# Nanobody mutations against a TIGR02444 family protein

Target, a TIGR02444 family protein: MNLLNGDDFWLFACDLYSKGDMQTRLLDYQNQQGKNVNLCLLLYYLDSLNLAISQAQLNELEQSIREFDQQVLKPLRATRAYLKANQTEIADYAVIRKELLSAELKLEKQQQQMLVEKMNTLTLEPNSRATNVMLYVGEL

Starting nanobody, numbered sequentially: EVQLVESGGGLVQPGRSLTLSCAASGFILSSAYLGWYRQAPGKQRELVAAIYGTKLKYADSVKGRFTISRDNAKNSIYLQMNSLRPEDTALYYCAAIISFSIGMYWGQGTQVTVSS

The two are predicted to dock like this:
Amino acid sequence: MNLLNGDDFWLFACDLYSKGDMQTRLLDYQNQQGKNVNLCLLLYYLDSLNLAISQAQLNELEQSIREFDQQVLKPLRATRAYLKANQTEIADYAVIRKELLSAELKLEKQQQQMLVEKMNTLTLEPNSRATNVMLYVGEL
Amino acid sequence: EVQLVESGGGLVQPGRSLTLSCAASGFILSSAYLGWYRQAPGKQRELVAAIYGTKLKYADSVKGRFTISRDNAKNSIYLQMNSLRPEDTALYYCAAIISFSIGMYWGQGTQVTVSS
Repeated sequence: MNLLNGDDFWLFACDLYSKGDMQTRLLDYQNQQGKNVNLCLLLYYLDSLNLAISQAQLNELEQSIREFDQQVLKPLRATRAYLKANQTEIADYAVIRKELLSAELKLEKQQQQMLVEKMNTLTLEPNSRATNVMLYVGEL
Repeated sequence: EVQLVESGGGLVQPGRSLTLSCAASGFILSSAYLGWYRQAPGKQRELVAAIYGTKLKYADSVKGRFTISRDNAKNSIYLQMNSLRPEDTALYYCAAIISFSIGMYWGQGTQVTVSS
């Protein structure tokens, strides 16, 4: 049974990112606590659907993307950061940066799909007061 | 560097039409989330229309009157605004999400004023 759709999650994530102080909050989770922004976005999405996860289910979600994050996204972002810091030494930097950003976004969509697929294997409890992101990040 | 530059704003009478343009640079347009947002005096910024891939989204208040489009060859995003009303008066911003780990990019805005 397909409870969530990856495209619907992507649209939710983009809309949430544009509201109020959400970008600042999400980037703070990433930059100050080392949290995965896509996982944070999924947890907010589950709140919007009135669904609650357990700590054990959160651990399953986190584990489902750990290797992809460590082997693909984190190295790509580090490469992008290095090239930006050394851009005067890189021929065609502007073109290379555009291609890296495009690839990064596609890989972020892939990670979101991996999360949705894992989440759809879980049985979640209805909860109109769910605050799932707090299990992952705690109080700021 | 990523840049978004809006143009096409102005003073128009109610019931008329206006097309906003956003020139984009520094990223591949077809792979990004792209949106038009607006902020009226004393109000919070709100989504007007968004496009990503083949998907479109519109605020209820503009549905049927406004159309977002993208021209990848011209690196431009457009907002066609028909049947304009005084409540559409706002500063209109072009925006993009290229990477969730970097953040959202915003243009400086173009003013639309609907008044007789």

All structures and binding effects described here are computed, not measured.

## The CDR1 and CDR3 contacts

Problem 1. Binder I28 rests against target K98, E99 and S102, and binder Y33 against target C14. What do I28L and Y33K do together?

Solution. Predicted binding is weaker. L28 keeps only target S102, and K33 meets target W10 instead of C14. Lost packing at either position could be responsible.

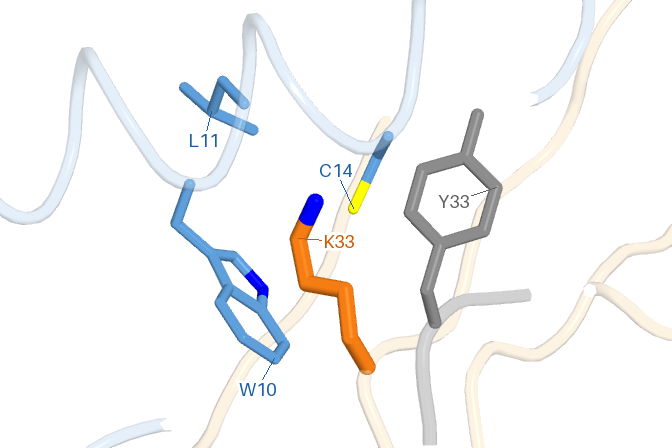
Y33K near target W10, L11 and C14, with the old side chain gray, the new one orange and target residues blue. These views use one predicted model apiece and draw its polar contacts as dashes; the text goes by what most predictions agree on, which may be fewer bonds.

Problem 2. Binder I98 touches target L101. How does I98D fare?

Solution. It brings a predicted loss. D98 still touches L101, but binder I28 loses target S102. A charge probably sits poorly beside the nonpolar leucine.

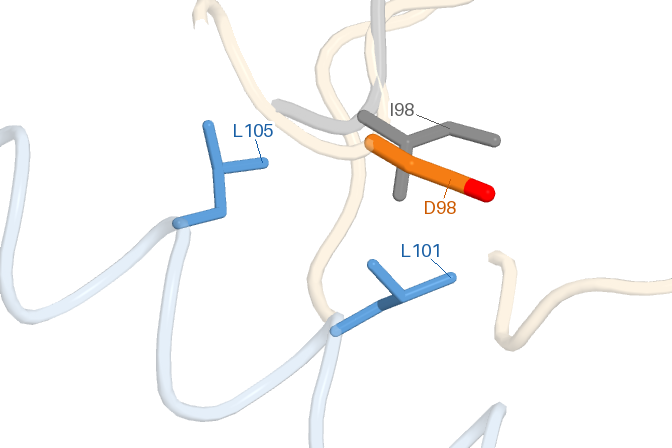
I98D beside target L101 and L105.

Problem 3. Binder S99 hydrogen-bonds to target E104 and E108; binder S101 bonds to target R77, R80, E104 and, through backbone, Q30. What follows from S99K with S101Y?

Solution. The modelled interface deteriorates sharply. K99 brings positive charge near target R80, while Y101 keeps the R80 and E104 bonds but loses the others. Repulsion and crowding may both contribute.

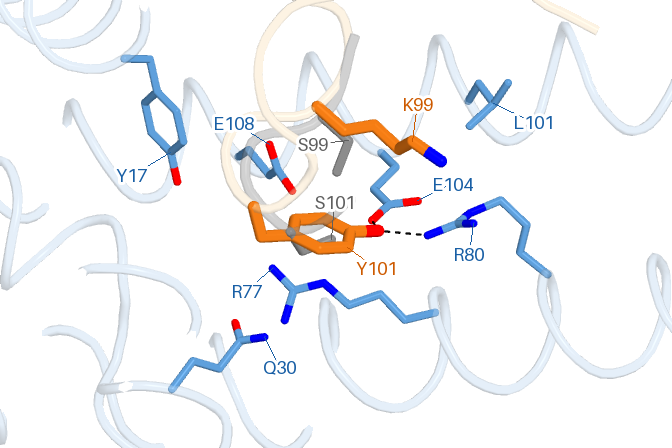
S99K and S101Y among target R77, R80, E104 and E108.

Problem 4. Binder F27 grazes target K98, and binder I97 lies against target C14. What happens with F27Y and I97E?

Solution. The variant is a far poorer predicted binder. It cannot be placed reliably on the target, so its contacts are unknown. Burying a charge at 97 is a plausible cause, though the mutations are not separated.

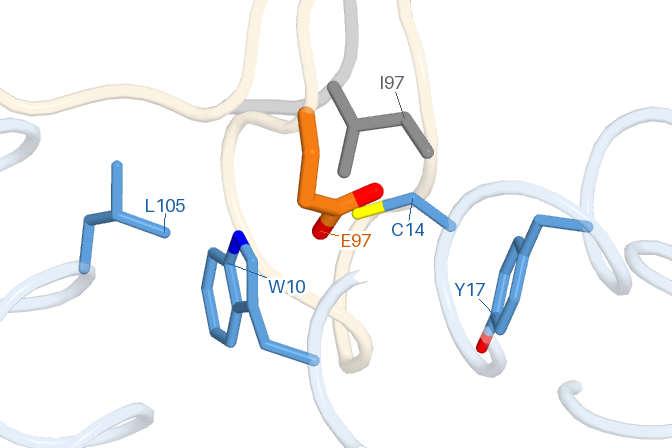
I97E near target W10, C14, Y17 and L105.

Problem 5. Binder A32 only just reaches target L105, while binder I97 contacts target C14. How do A32S and I97T compare with the parent, still the starting design?

Solution. The pair gives a predicted gain and becomes the parent. S32 brushes target W10 and L105, and T97 keeps C14. Binder Y33 gains target L11, and binder Y37 hydrogen-bonds to target D15, although binder S99 loses its bond to target E108. This trial alone cannot credit either mutation.

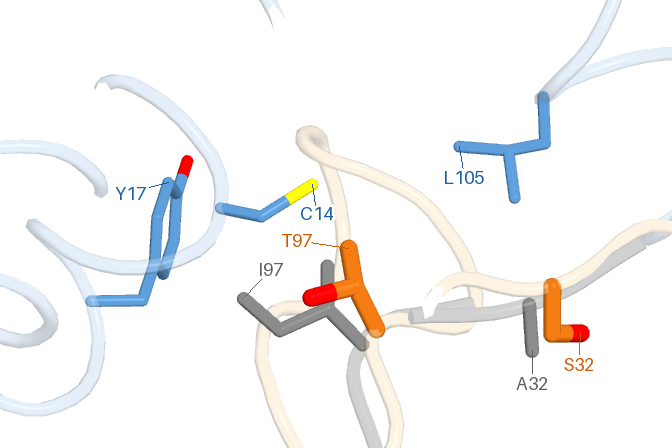
A32S and I97T near target C14, Y17 and L105.

Problem 6. Binder G26 skims target K98 and L101, and binder S101 hydrogen-bonds to target Q30, R77, R80, E104 and E108. What do G26E and S101K do?

Solution. Predicted binding is much weaker. E26 forms a salt bridge with target R97 and K101 with target D69, but the lysine lies near the target's positive R77 and keeps only the Q30 bond of serine's network. The new bridges apparently cannot compensate.

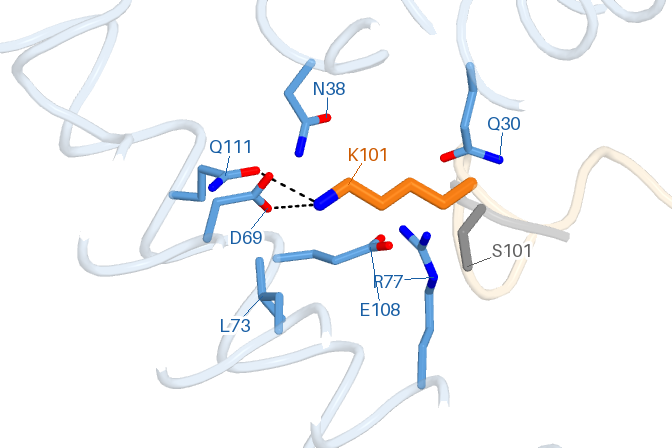
S101K among target Q30, D69, R77 and Q111.

## CDR2 and the CDR3 loop

Problem 7. Binder K55 forms a salt bridge with target D7. What is the effect of K55L?

Solution. The modelled interface deteriorates. L55 touches D7 without pairing with its charge, and binder F100 loses target L105. The acidic partner seems to favor a positive side chain.

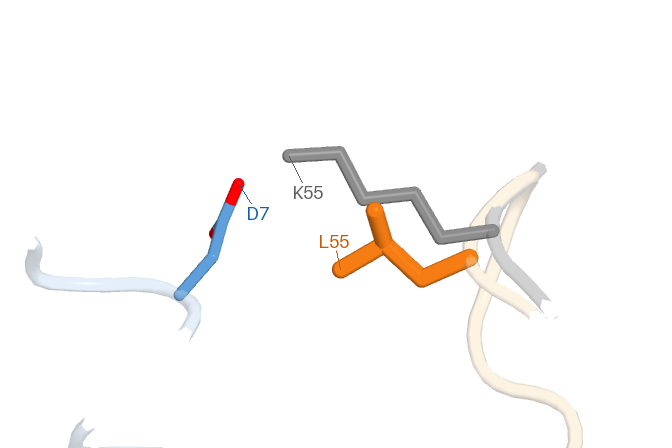
K55L beside target D7.

Problem 8. Binder I102 leans on target R80. How does I102F fare?

Solution. It is a poorer predicted binder. F102 adds target L101 and binder S99 regains its bond to target E108, but binder Y37 and F100 lose target D15 and L105, respectively. The ring may shift how the binder sits.

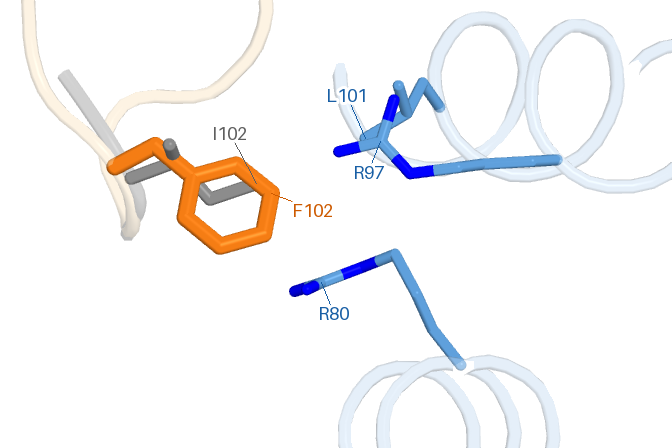
I102F near target R80, R97 and L101.

Problem 9. Binder S99 hydrogen-bonds to target E104. What does S99F do?

Solution. The predicted loss is large. F99 contacts target R80, L101, E104, L105 and E108, but the hydrogen bond goes, and binder K55 switches its salt bridge from target D7 to D8. The bulky ring probably displaces the binder, despite touching more residues.

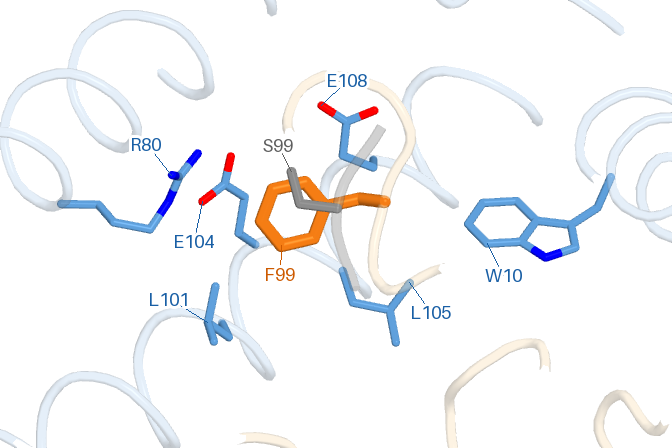
S99F among target R80, L101, E104, L105 and E108.

Problem 10. Binder T97 sits against target C14. What happens when T97I restores isoleucine?

Solution. The modelled interface improves, and this becomes the parent. I97 reaches target Y17 as well as C14, suggesting a better nonpolar fit. Only A32S now differs from the start, so it earns credit for the earlier gain, though its faint contacts do not explain why.

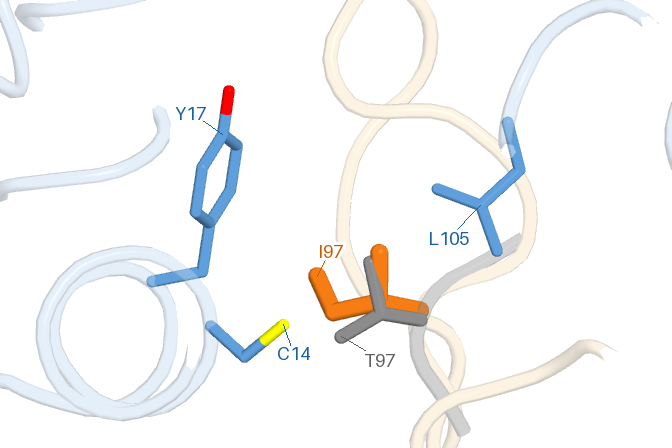
T97I near target C14, Y17 and L105.

## The CDR1 and CDR2 flanks

Problem 11. Binder F27 makes only glancing contact with target K98. What follows from F27D?

Solution. Predicted binding weakens. D27 forms a salt bridge with target R97 and touches target L101, but binder I28 loses target K98 and S102, and binder S31 loses its S102 bond. The bridge may pull CDR1 out of position.

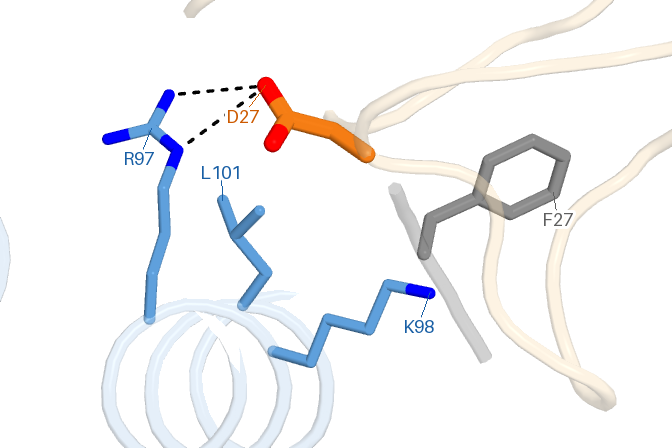
F27D beside target R97, K98 and L101.

Problem 12. Binder K57 lies against target L11. How does K57G compare?

Solution. The result is a predicted loss. G57 has no lasting target contact, and binder Y37 loses its bond to target D15. Lysine's hydrocarbon stretch probably supplies packing that glycine cannot.

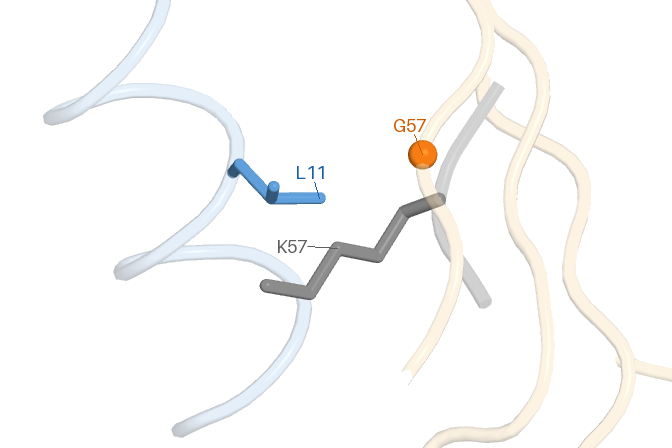
K57G beside target L11.

## CDR3 and its surroundings

Problem 13. Binder I98 contacts target L101. What does I98P do?

Solution. Predicted binding is stronger, and the mutation joins the parent. P98 only brushes target L101 and L105, while binder I102 gains L101 and binder S99 loses its bond to target E104. The contacts offer no clear explanation; a smaller or stiffer residue may suit the loop.

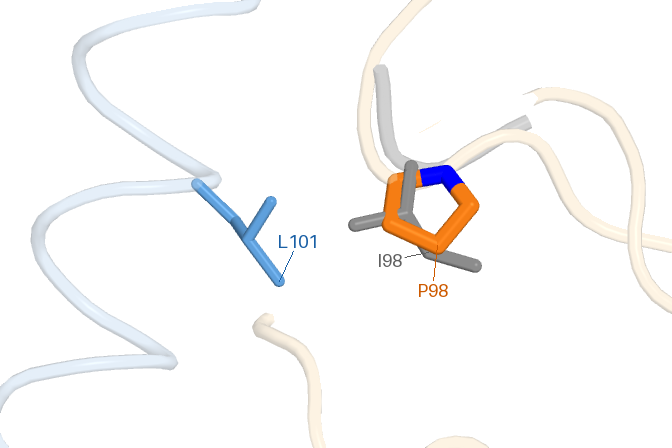
I98P beside target L101.

Problem 14. Binder F100 nestles among target W10, A13, C14, Y17, L41, L105 and E108. How does F100L fare?

Solution. It is a better predicted binder and becomes the parent. L100 keeps target W10, Y17, L41 and E108, including the backbone hydrogen bonds to Y17 and E108. Leucine may fit this largely nonpolar pocket with less strain.

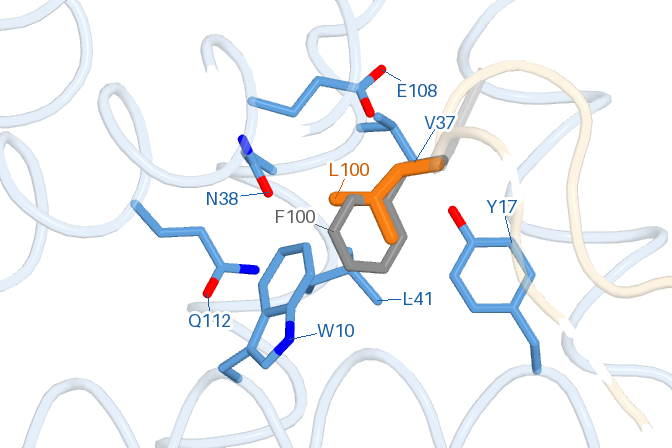
F100L among target W10, Y17, L41 and E108.

Problem 15. Binder P98 lightly touches target L101 and L105. What changes with P98V?

Solution. Predicted binding is about the same, so the parent keeps proline. V98 makes the same faint contacts, suggesting that compact, nonpolar character matters more than proline's ring.

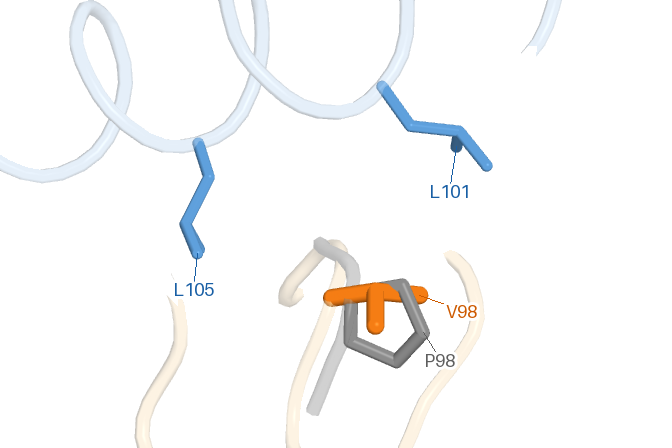
P98V near target L101 and L105.

Problem 16. Binder S31 hydrogen-bonds to target S102, and binder L100 contacts target W10, Y17, L41 and E108. What do S31D and L100F do together?

Solution. The modelled interface deteriorates. D31 trades the S102 bond for a salt bridge with target K106, and F100 touches more of the pocket. Undoing the favorable F100L may account for the loss, leaving the effect of S31D uncertain.

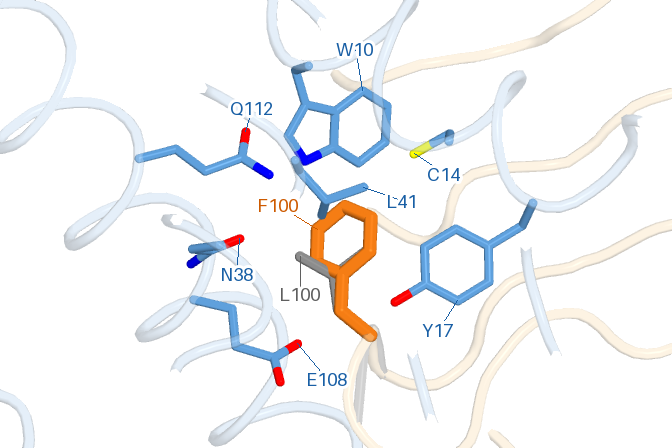
L100F among target W10, C14, Y17, L41 and Q112.

Problem 17. Binder M104 covers target Y17 and S18 and makes a backbone hydrogen bond to target Q23. What is the effect of M104G?

Solution. It gives a poorer predicted binder. G104 retains the bond but loses the side-chain packing, which is the likely cost.

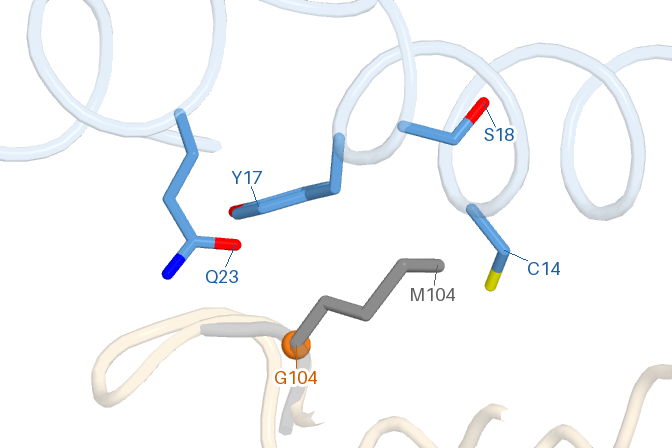
M104G near target Y17, S18 and Q23.

## The whole interface

The best design carries A32S, I98P and F100L. It is a far better predicted binder than the start, with a confidently modelled interface.

Its sequence: EVQLVESGGGLVQPGRSLTLSCAASGFILSSSYLGWYRQAPGKQRELVAAIYGTKLKYADSVKGRFTISRDNAKNSIYLQMNSLRPEDTALYYCAAIPSLSIGMYWGQGTQVTVSS

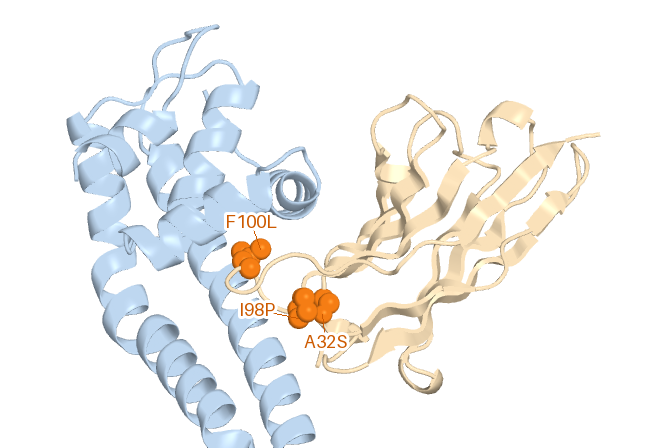
The final complex, with the target pale blue, the binder pale orange and side chains that differ from the start as orange spheres.

The predictions favor nonpolar binder side chains on the target surface around W10, C14 and Y17: isoleucine at 97, leucine rather than phenylalanine at 100, and methionine at 104. Beside the target's charged R77, R80, E104 and E108, they favor small serines at binder 99 and 101. Binder 32 prefers serine to alanine, 98 suits proline or valine, and 102 prefers isoleucine to phenylalanine.

On the flanks, they favor keeping binder I28 and S31 against target S102, binder K55 paired with target D7, and binder K57 on target L11. They disfavor bulk at binder 99, an acid at 98 and glycine at 57 or 104. Paired mutations also caution against an acid at binder 97 and large residues at 101. Extra contacts or salt bridges bring no predicted gain in these trials when they disrupt the bonds around target S102 or R77.